Student: The target is the carbon storage regulator from Eubacteriales, and the binder is a 64-residue minibinder.

Target sequence: MQIKSGEYITIGENVVIQVFQRSGSQFRLAIQAPRELPIMRGEVRERDGSPRPESVGEFFDRQEARKRAKHVRRLAAQRKAAATRADAVQQLRTILDELESLPEVQQAARAQLKRLELAETSMGQGGAAPDGTESKRNHHPQHHHQSAALSHTCTGDAV

Starting binder: SLRRRRRRIRRRLKRILMKLYRLDRSPEVRALVEAIEEAERNGSEEETIRVMLFALIRILQINQ

Folding the sequences together gives this model.
Amino acid sequence: MQIKSGEYITIGENVVIQVFQRSGSQFRLAIQAPRELPIMRGEVRERDGSPRPESVGEFFDRQEARKRAKHVRRLAAQRKAAATRADAVQQLRTILDELESLPEVQQAARAQLKRLELAETSMGQGGAAPDGTESKRNHHPQHHHQSAALSHTCTGDAV
Amino acid sequence: SLRRRRRRIRRRLKRILMKLYRLDRSPEVRALVEAIEEAERNGSEEETIRVMLFALIRILQINQ
């Protein structure tokens, strides 16, 4: 049974319950009932030693089962995502191998190497600065493939 | 035949990127997938795409 805020239900002819939502998790009830029927919050009853009604216990048991099932589904989704990532990495590596075999990519690499060789020859004067500018890891395309690699490495460090 | 190879590579790449975008909840992965797709729409050079794919692989391995 579902009702909107401000709507009411009846129990027989003599009991009326009207429900108002005060906030997302807080509700106010207006209860009209004969004086012979005491009205009490479940917390107060349980504090006085009355046992929790069976239907209330069953509701909370179902809620715990739903939470557990949601957790299990969450774990299964994580495993599926991990499998998807592993498969994608494998396929992306294959694509990278095919891209590296393309003449356009090889031409760009050769052109970059030739520019570096010409820069070294111009600095052939460059024999005059034969030191750390030659740092061998960096004979340096000075542009994109190094920059991107360093970027993503720094991202990995960010934690 | 060279044009055919390029088309085949790009089709496979598009399939993988779409799969990752739908199935991976990581904002970093989704952002990089979007950037790669934009670079392809803009006609970026194959070298640029290759560098972005290395970055994508790295992020996927870190987020595993």

Tutor: Every structure and outcome here comes from a computer prediction, not a measurement.

Student: What happens with R5→I and Q61→E in the binder?

Tutor: The variant ranks about level with the start. R5 hydrogen-bonds to the target's S101 and rests against L102, whereas isoleucine only grazes L102. E61 keeps the contact with target V89 and adds a salt bridge to R93. The loss and gain may offset each other, and the start remains the running best.

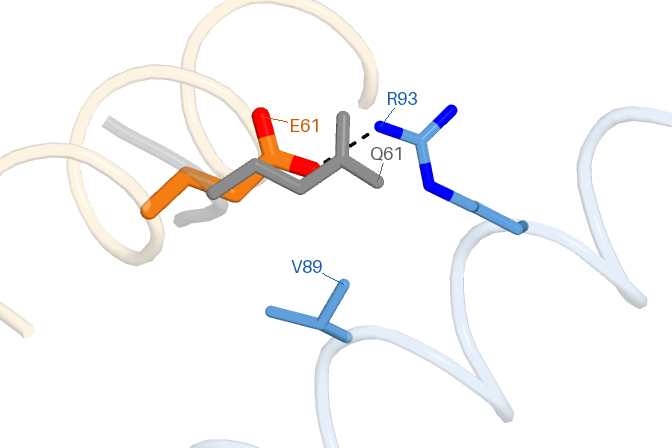
Q61→E beside target V89 and R93, with the old side chain gray, the new one orange and target residues blue. The close-ups each come from a single predicted structure, whose polar contacts are dashed; a bond that most other predictions lack is treated as absent in the text.

Student: How about L20→P with E47→D?

Tutor: That ranks far lower, with no reliable placement on the target. L20, in the binder's first helix, lies against target A88, while E47, in its third helix, only brushes target V105. Proline lacks the backbone hydrogen a helix needs, so I suspect it more, though the changes are not separated.

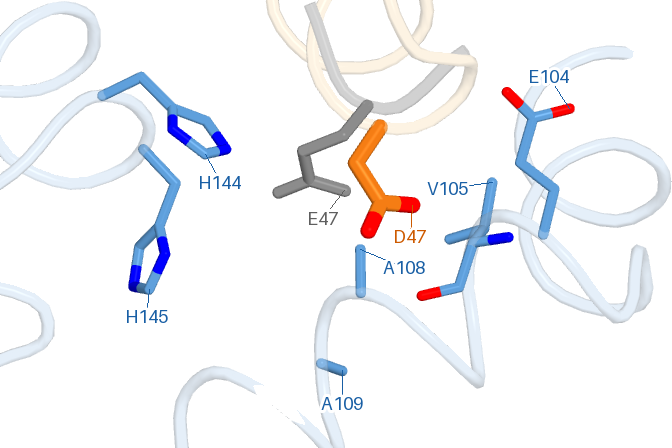
E47→D laid onto the earlier pose, near target E104, V105 and A108.

Student: And R5→D, R6→V and R50→W together?

Tutor: They rank far lower, and the binding pose is uncertain. R5's hydrogen bond to target S101 is at stake, as are the salt bridges from R6 to target E104 and from R50 to target E100. Removing positive charges and adding a negative one probably suits this acidic stretch poorly.

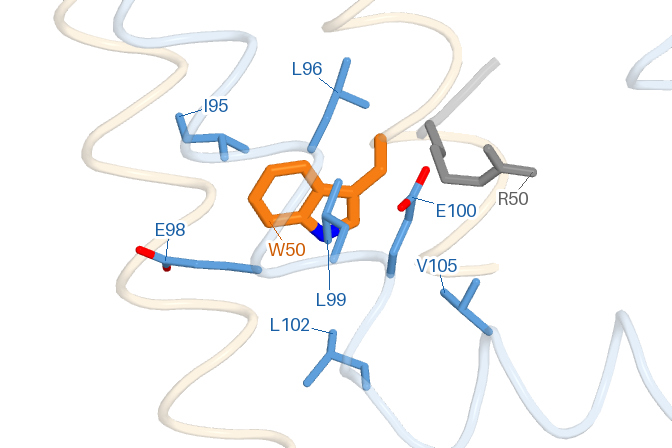
R50→W laid onto the earlier pose, near target L96, L99 and E100.

Student: What do Y21→H and E45→V do?

Tutor: This variant ranks higher and becomes the running best. Neither position touches the target steadily, before or after, so their own contacts do not explain it. The pose shifts: binder L20 gains target R85, L23 gains A81 and F54 gains A108, while R6 loses its salt bridge to target E104.

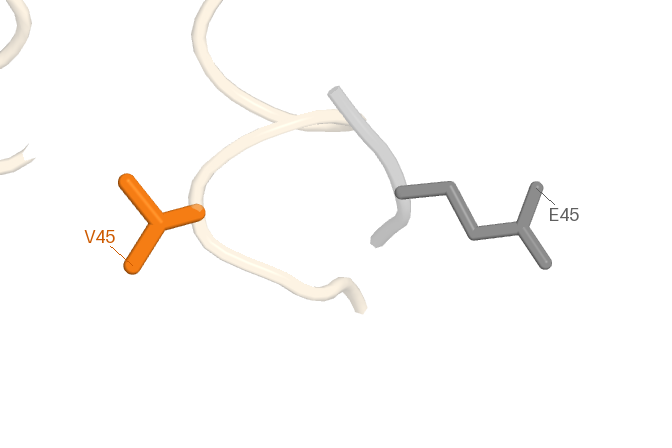
E45→V with the old binder laid onto the new pose, and no target residue close enough to draw.

Student: Building on that, what about R6→K and L60→M?

Tutor: The pair ranks lower. R6 now hydrogen-bonds to target S101, and lysine finds no steady partner. L60 sits among target R85, A88, V89 and L116; methionine keeps A88 and V89 and reaches L92, but lets go of R85 and L116. Branched leucine may fill that spot better, although either change could be responsible.

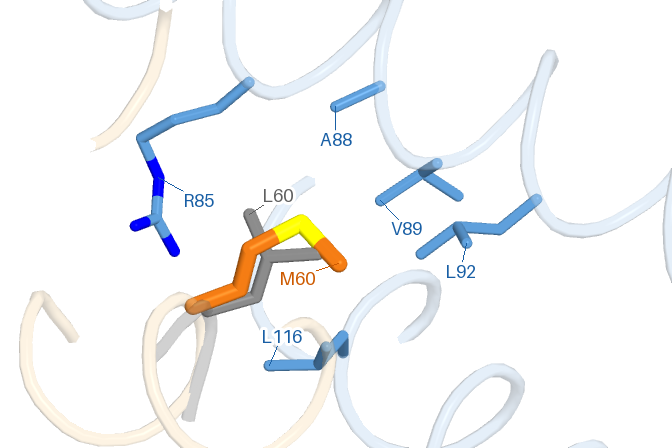
L60→M with the old binder laid onto the new pose, among target R85, A88, V89, L92 and L116.

Student: Suppose we take H21→Y and L56→K?

Tutor: The ranking falls far lower, and no trustworthy pose emerges. Tyrosine at 21 merely restores the starting residue, away from the interface. L56 rests on target L92, so the likelier trouble is a charged lysine in a hydrophobic contact, where it would have to give up surrounding water.

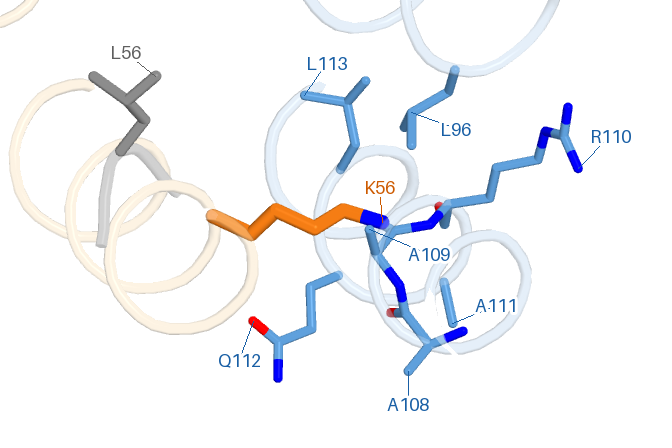
L56→K laid onto the earlier pose, near target L96, A109 and Q112.

Student: How do R6→S, I9→F and I49→R fare?

Tutor: Far lower, without a dependable pose. Binder I9 and I49 both lean on target L99, from different helices. A bulky ring on one side and a charge on the other plausibly spoil that fit, and R6's hydrogen bond to target S101 may be lost too.

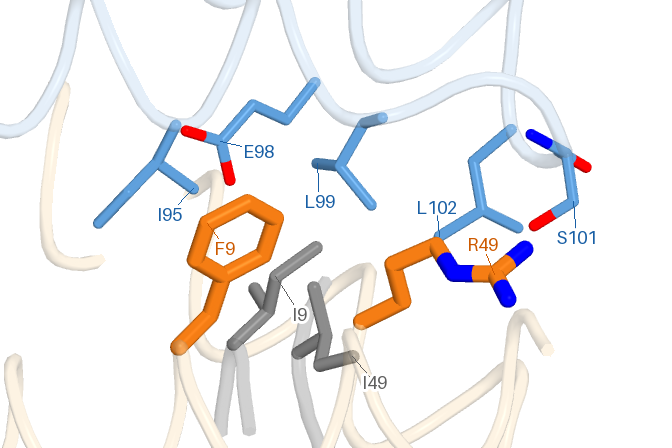
I9→F and I49→R laid onto the earlier pose, around target I95, E98 and L99.

Student: What about I49→V with F54→W?

Tutor: The ranking is essentially unchanged, so the running best stays. The shorter valine hardly reaches target L99, and tryptophan lies on target A108 as phenylalanine does. There seems to be room for a larger ring beside that small alanine.

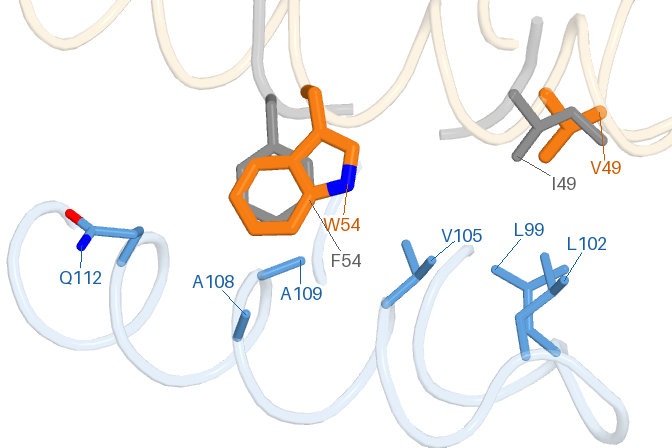
F54→W and I49→V near target L99, V105 and A108.

Student: And L13→F, K19→Q and L60→K?

Tutor: This one ranks far lower and cannot be placed with confidence. L13 contacts target I95, while K19 only skims target T84, D87 and Q91. Lysine at 60 brings a positive charge to a site lined by target V89, L116 and the positive R85. That looks unfavorable, but the ring at 13 could also crowd the interface.

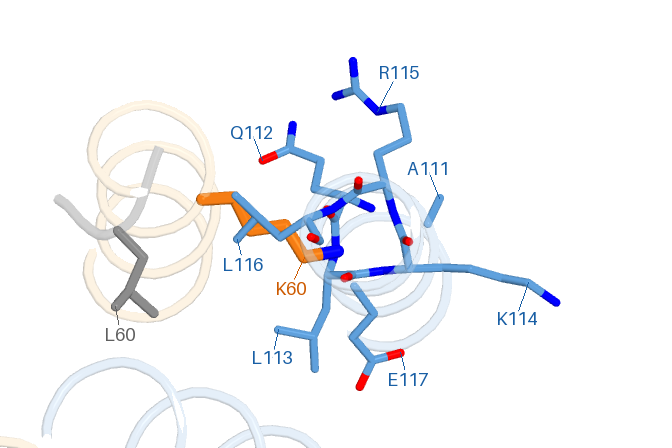
L60→K laid onto the earlier pose, near target Q112, R115 and L116.

Student: What comes of R6→L and N63→H?

Tutor: They rank higher, giving a new running best. N63 touches target R85; histidine keeps that contact and adds a hydrogen bond. L6 trades the hydrogen bond to target S101 for glancing contacts with L99, S101 and L102. Binder L2 also picks up target S101, and I9 regains E98. The bond to R85 may help, but neither change is tested alone.

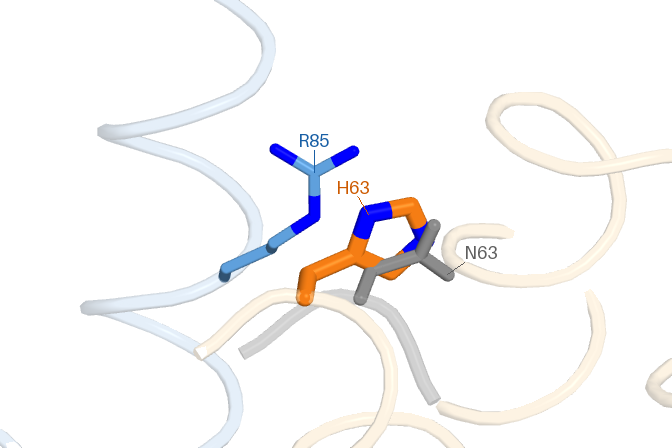
N63→H beside target R85.

Student: From there, how about L2→F, E46→H and L56→M?

Tutor: The variant ranks lower. F2 moves from target S101 to L102, E104 and V105, and H46 loses target L102. M56 extends beyond target L92 to I95, L96 and L99. But the pose shifts, separating binder L13 from target I95, I49 from L99 and R50 from V105. The new contacts apparently fail to make up for those displaced.

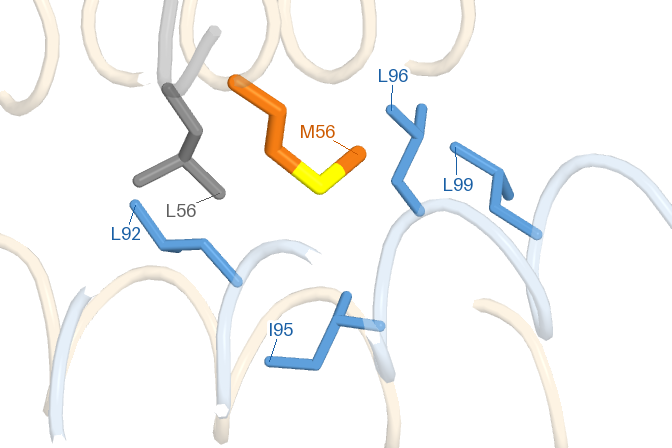
L56→M with the old binder laid onto the new pose, near target L92, I95, L96 and L99.

Student: What if we make I9→V and F54→I?

Tutor: That ranks lower. Valine keeps target L99 but no longer reaches E98. F54 covers target A108, A109 and Q112, whereas isoleucine meets L116 instead, in a shifted pose. Since tryptophan is tolerated at 54, a broad aromatic face may help hold the binder in place, though valine could share the blame.

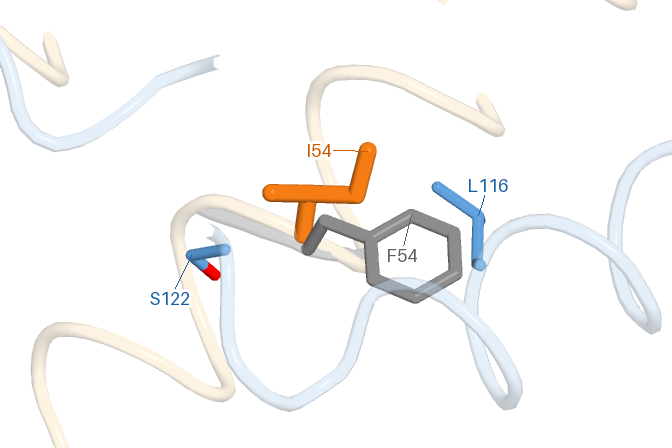
F54→I with the old binder laid onto the new pose, near target L116 and S122.

Student: And I9→V paired with R12→V?

Tutor: Here the ranking is far lower. V9 again loses target E98. V12 still touches target I95, but cannot form arginine's salt bridge to E98. Binder R8 takes up a bridge to that glutamate, evidently without compensating. Position 12 probably benefits from both a long hydrocarbon stem and a charged tip.

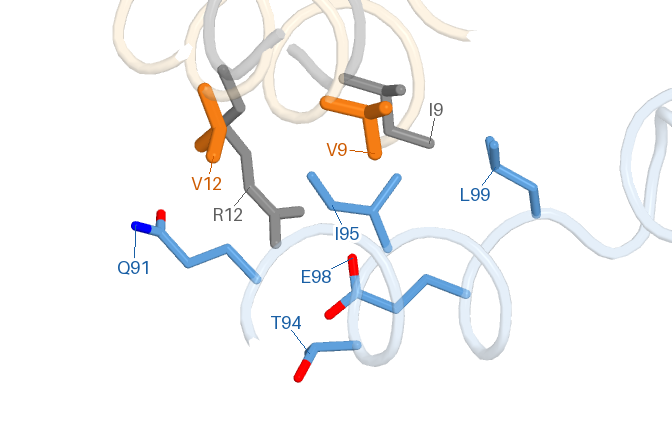
I9→V and R12→V near target I95, E98 and L99.

Student: What happens with L13→A and L53→A?

Tutor: Together they rank lower. A13 still touches target I95, but A53 scarcely reaches target L96, which leucine presses against. The pose shifts, and binder E46 and R50 lose target L102 and V105. Small alanines probably leave the hydrophobic center underfilled.

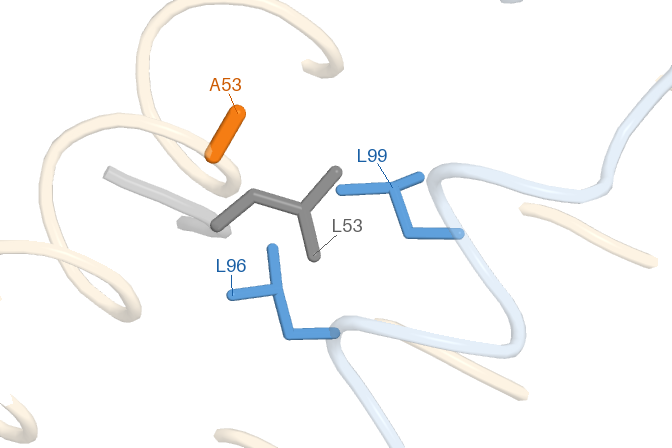
L53→A with the old binder laid onto the new pose, near target L96 and L99.

Student: How about R12→K and L60→A?

Tutor: This variant ranks far lower. Lysine preserves both the contact with target I95 and the salt bridge to E98. Alanine, however, loses target R85 and V89 and only brushes L116 and A119. That points toward position 60, where methionine and lysine also appear in lower-ranking variants, though always alongside other changes.

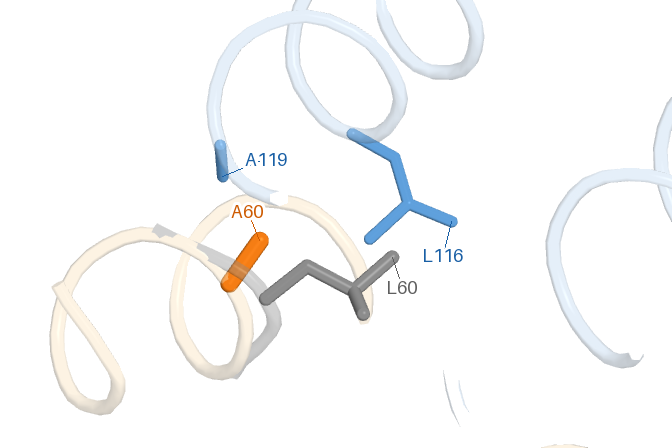
L60→A with the old binder laid onto the new pose, near target L116 and A119.

Student: What do E46→L and Q61→L give?

Tutor: A lower ranking. In the running best, E46 touches target L102, and Q61 hydrogen-bonds to target Q112 while resting on L116. Neither leucine finds a steady partner, and the shifted pose takes binder F54 off target A108 and A109. Leucine cannot replace glutamine's hydrogen bond, which may be part of the cost.

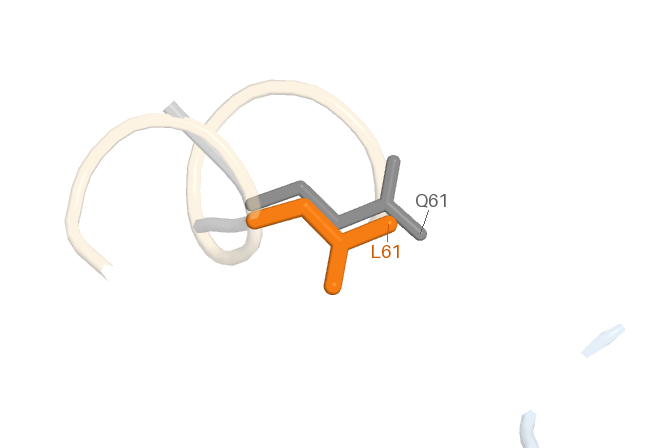
Q61→L with the old binder laid onto the new pose, and no target residue close enough to draw.

Student: And L53→I, L56→I and I62→R?

Tutor: This variant ranks higher and takes over as the running best. Position 53 switches from target L96 to L92, I56 touches L92 more lightly than leucine does, and position 62 has no steady target contact either way. Binder I57 gains target L92, and Q64 hydrogen-bonds to the backbone of target L116, while H63 loses its hydrogen bond to R85. The isoleucines may reshape the packing, and arginine may suit an outward-facing site, but no single change can take the credit.

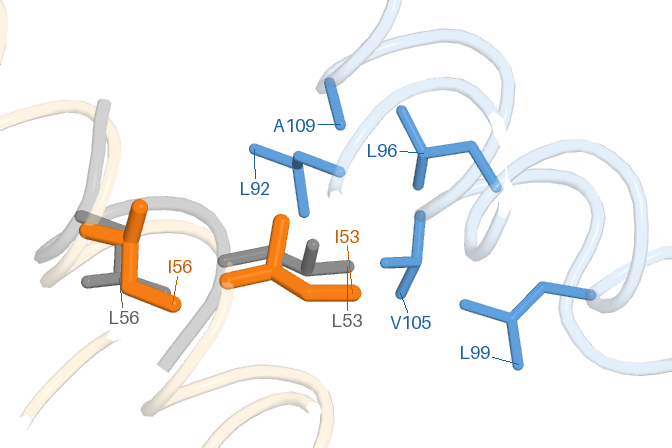
L53→I and L56→I near target L92, L96 and L99.

Student: Which design is best overall?

Tutor: That one. It carries R6→L, Y21→H, E45→V, L53→I, L56→I, I62→R and N63→H, ranks far higher than the start, and has a confidently predicted interface.

Final binder: SLRRRLRRIRRRLKRILMKLHRLDRSPEVRALVEAIEEAERNGSVEETIRVMIFAIIRILQRHQ

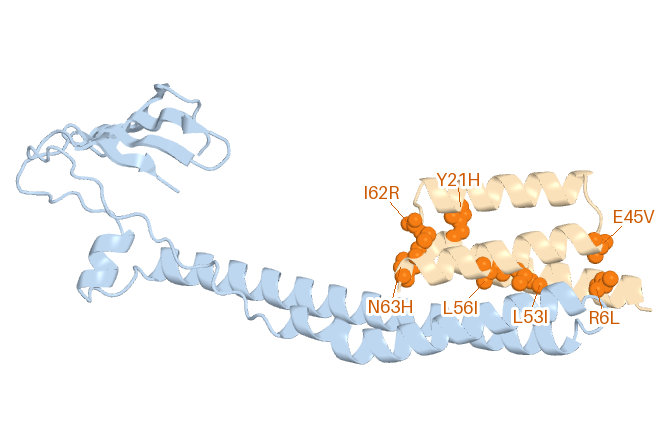
The whole final complex, with the target pale blue, the binder pale orange and side chains that differ from the start as orange spheres.

Student: So what does this target want from a binder?

Tutor: The predictions favor two helices laying aliphatic side chains along a largely hydrophobic, helical surface. From the first helix, I9 meets target L99, L13 meets I95, I16 and L20 meet A88, and L23 meets A81 and T84. From the third, I49 meets target L99, I53 and I57 meet L92, and L60 sits among R85, V89 and L116. An aromatic ring at binder position 54 suits the patch around target A108.

Polar residues are favored where they have partners: a long, positive side chain at 12 for target E98, Q61 for target Q112, and Q64 for the backbone of target L116. Positions 21, 45 and 62, off the interface, also change in higher-ranking variants, so the rest of the binder deserves attention.

The predictions argue against proline within the first helix, charges at hydrophobic positions 49, 56 and 60, shrinking the central leucines to alanine, and stripping the polar groups from 12 and 61. Because the changes come in groups, each of these lessons is an inference about predicted binding.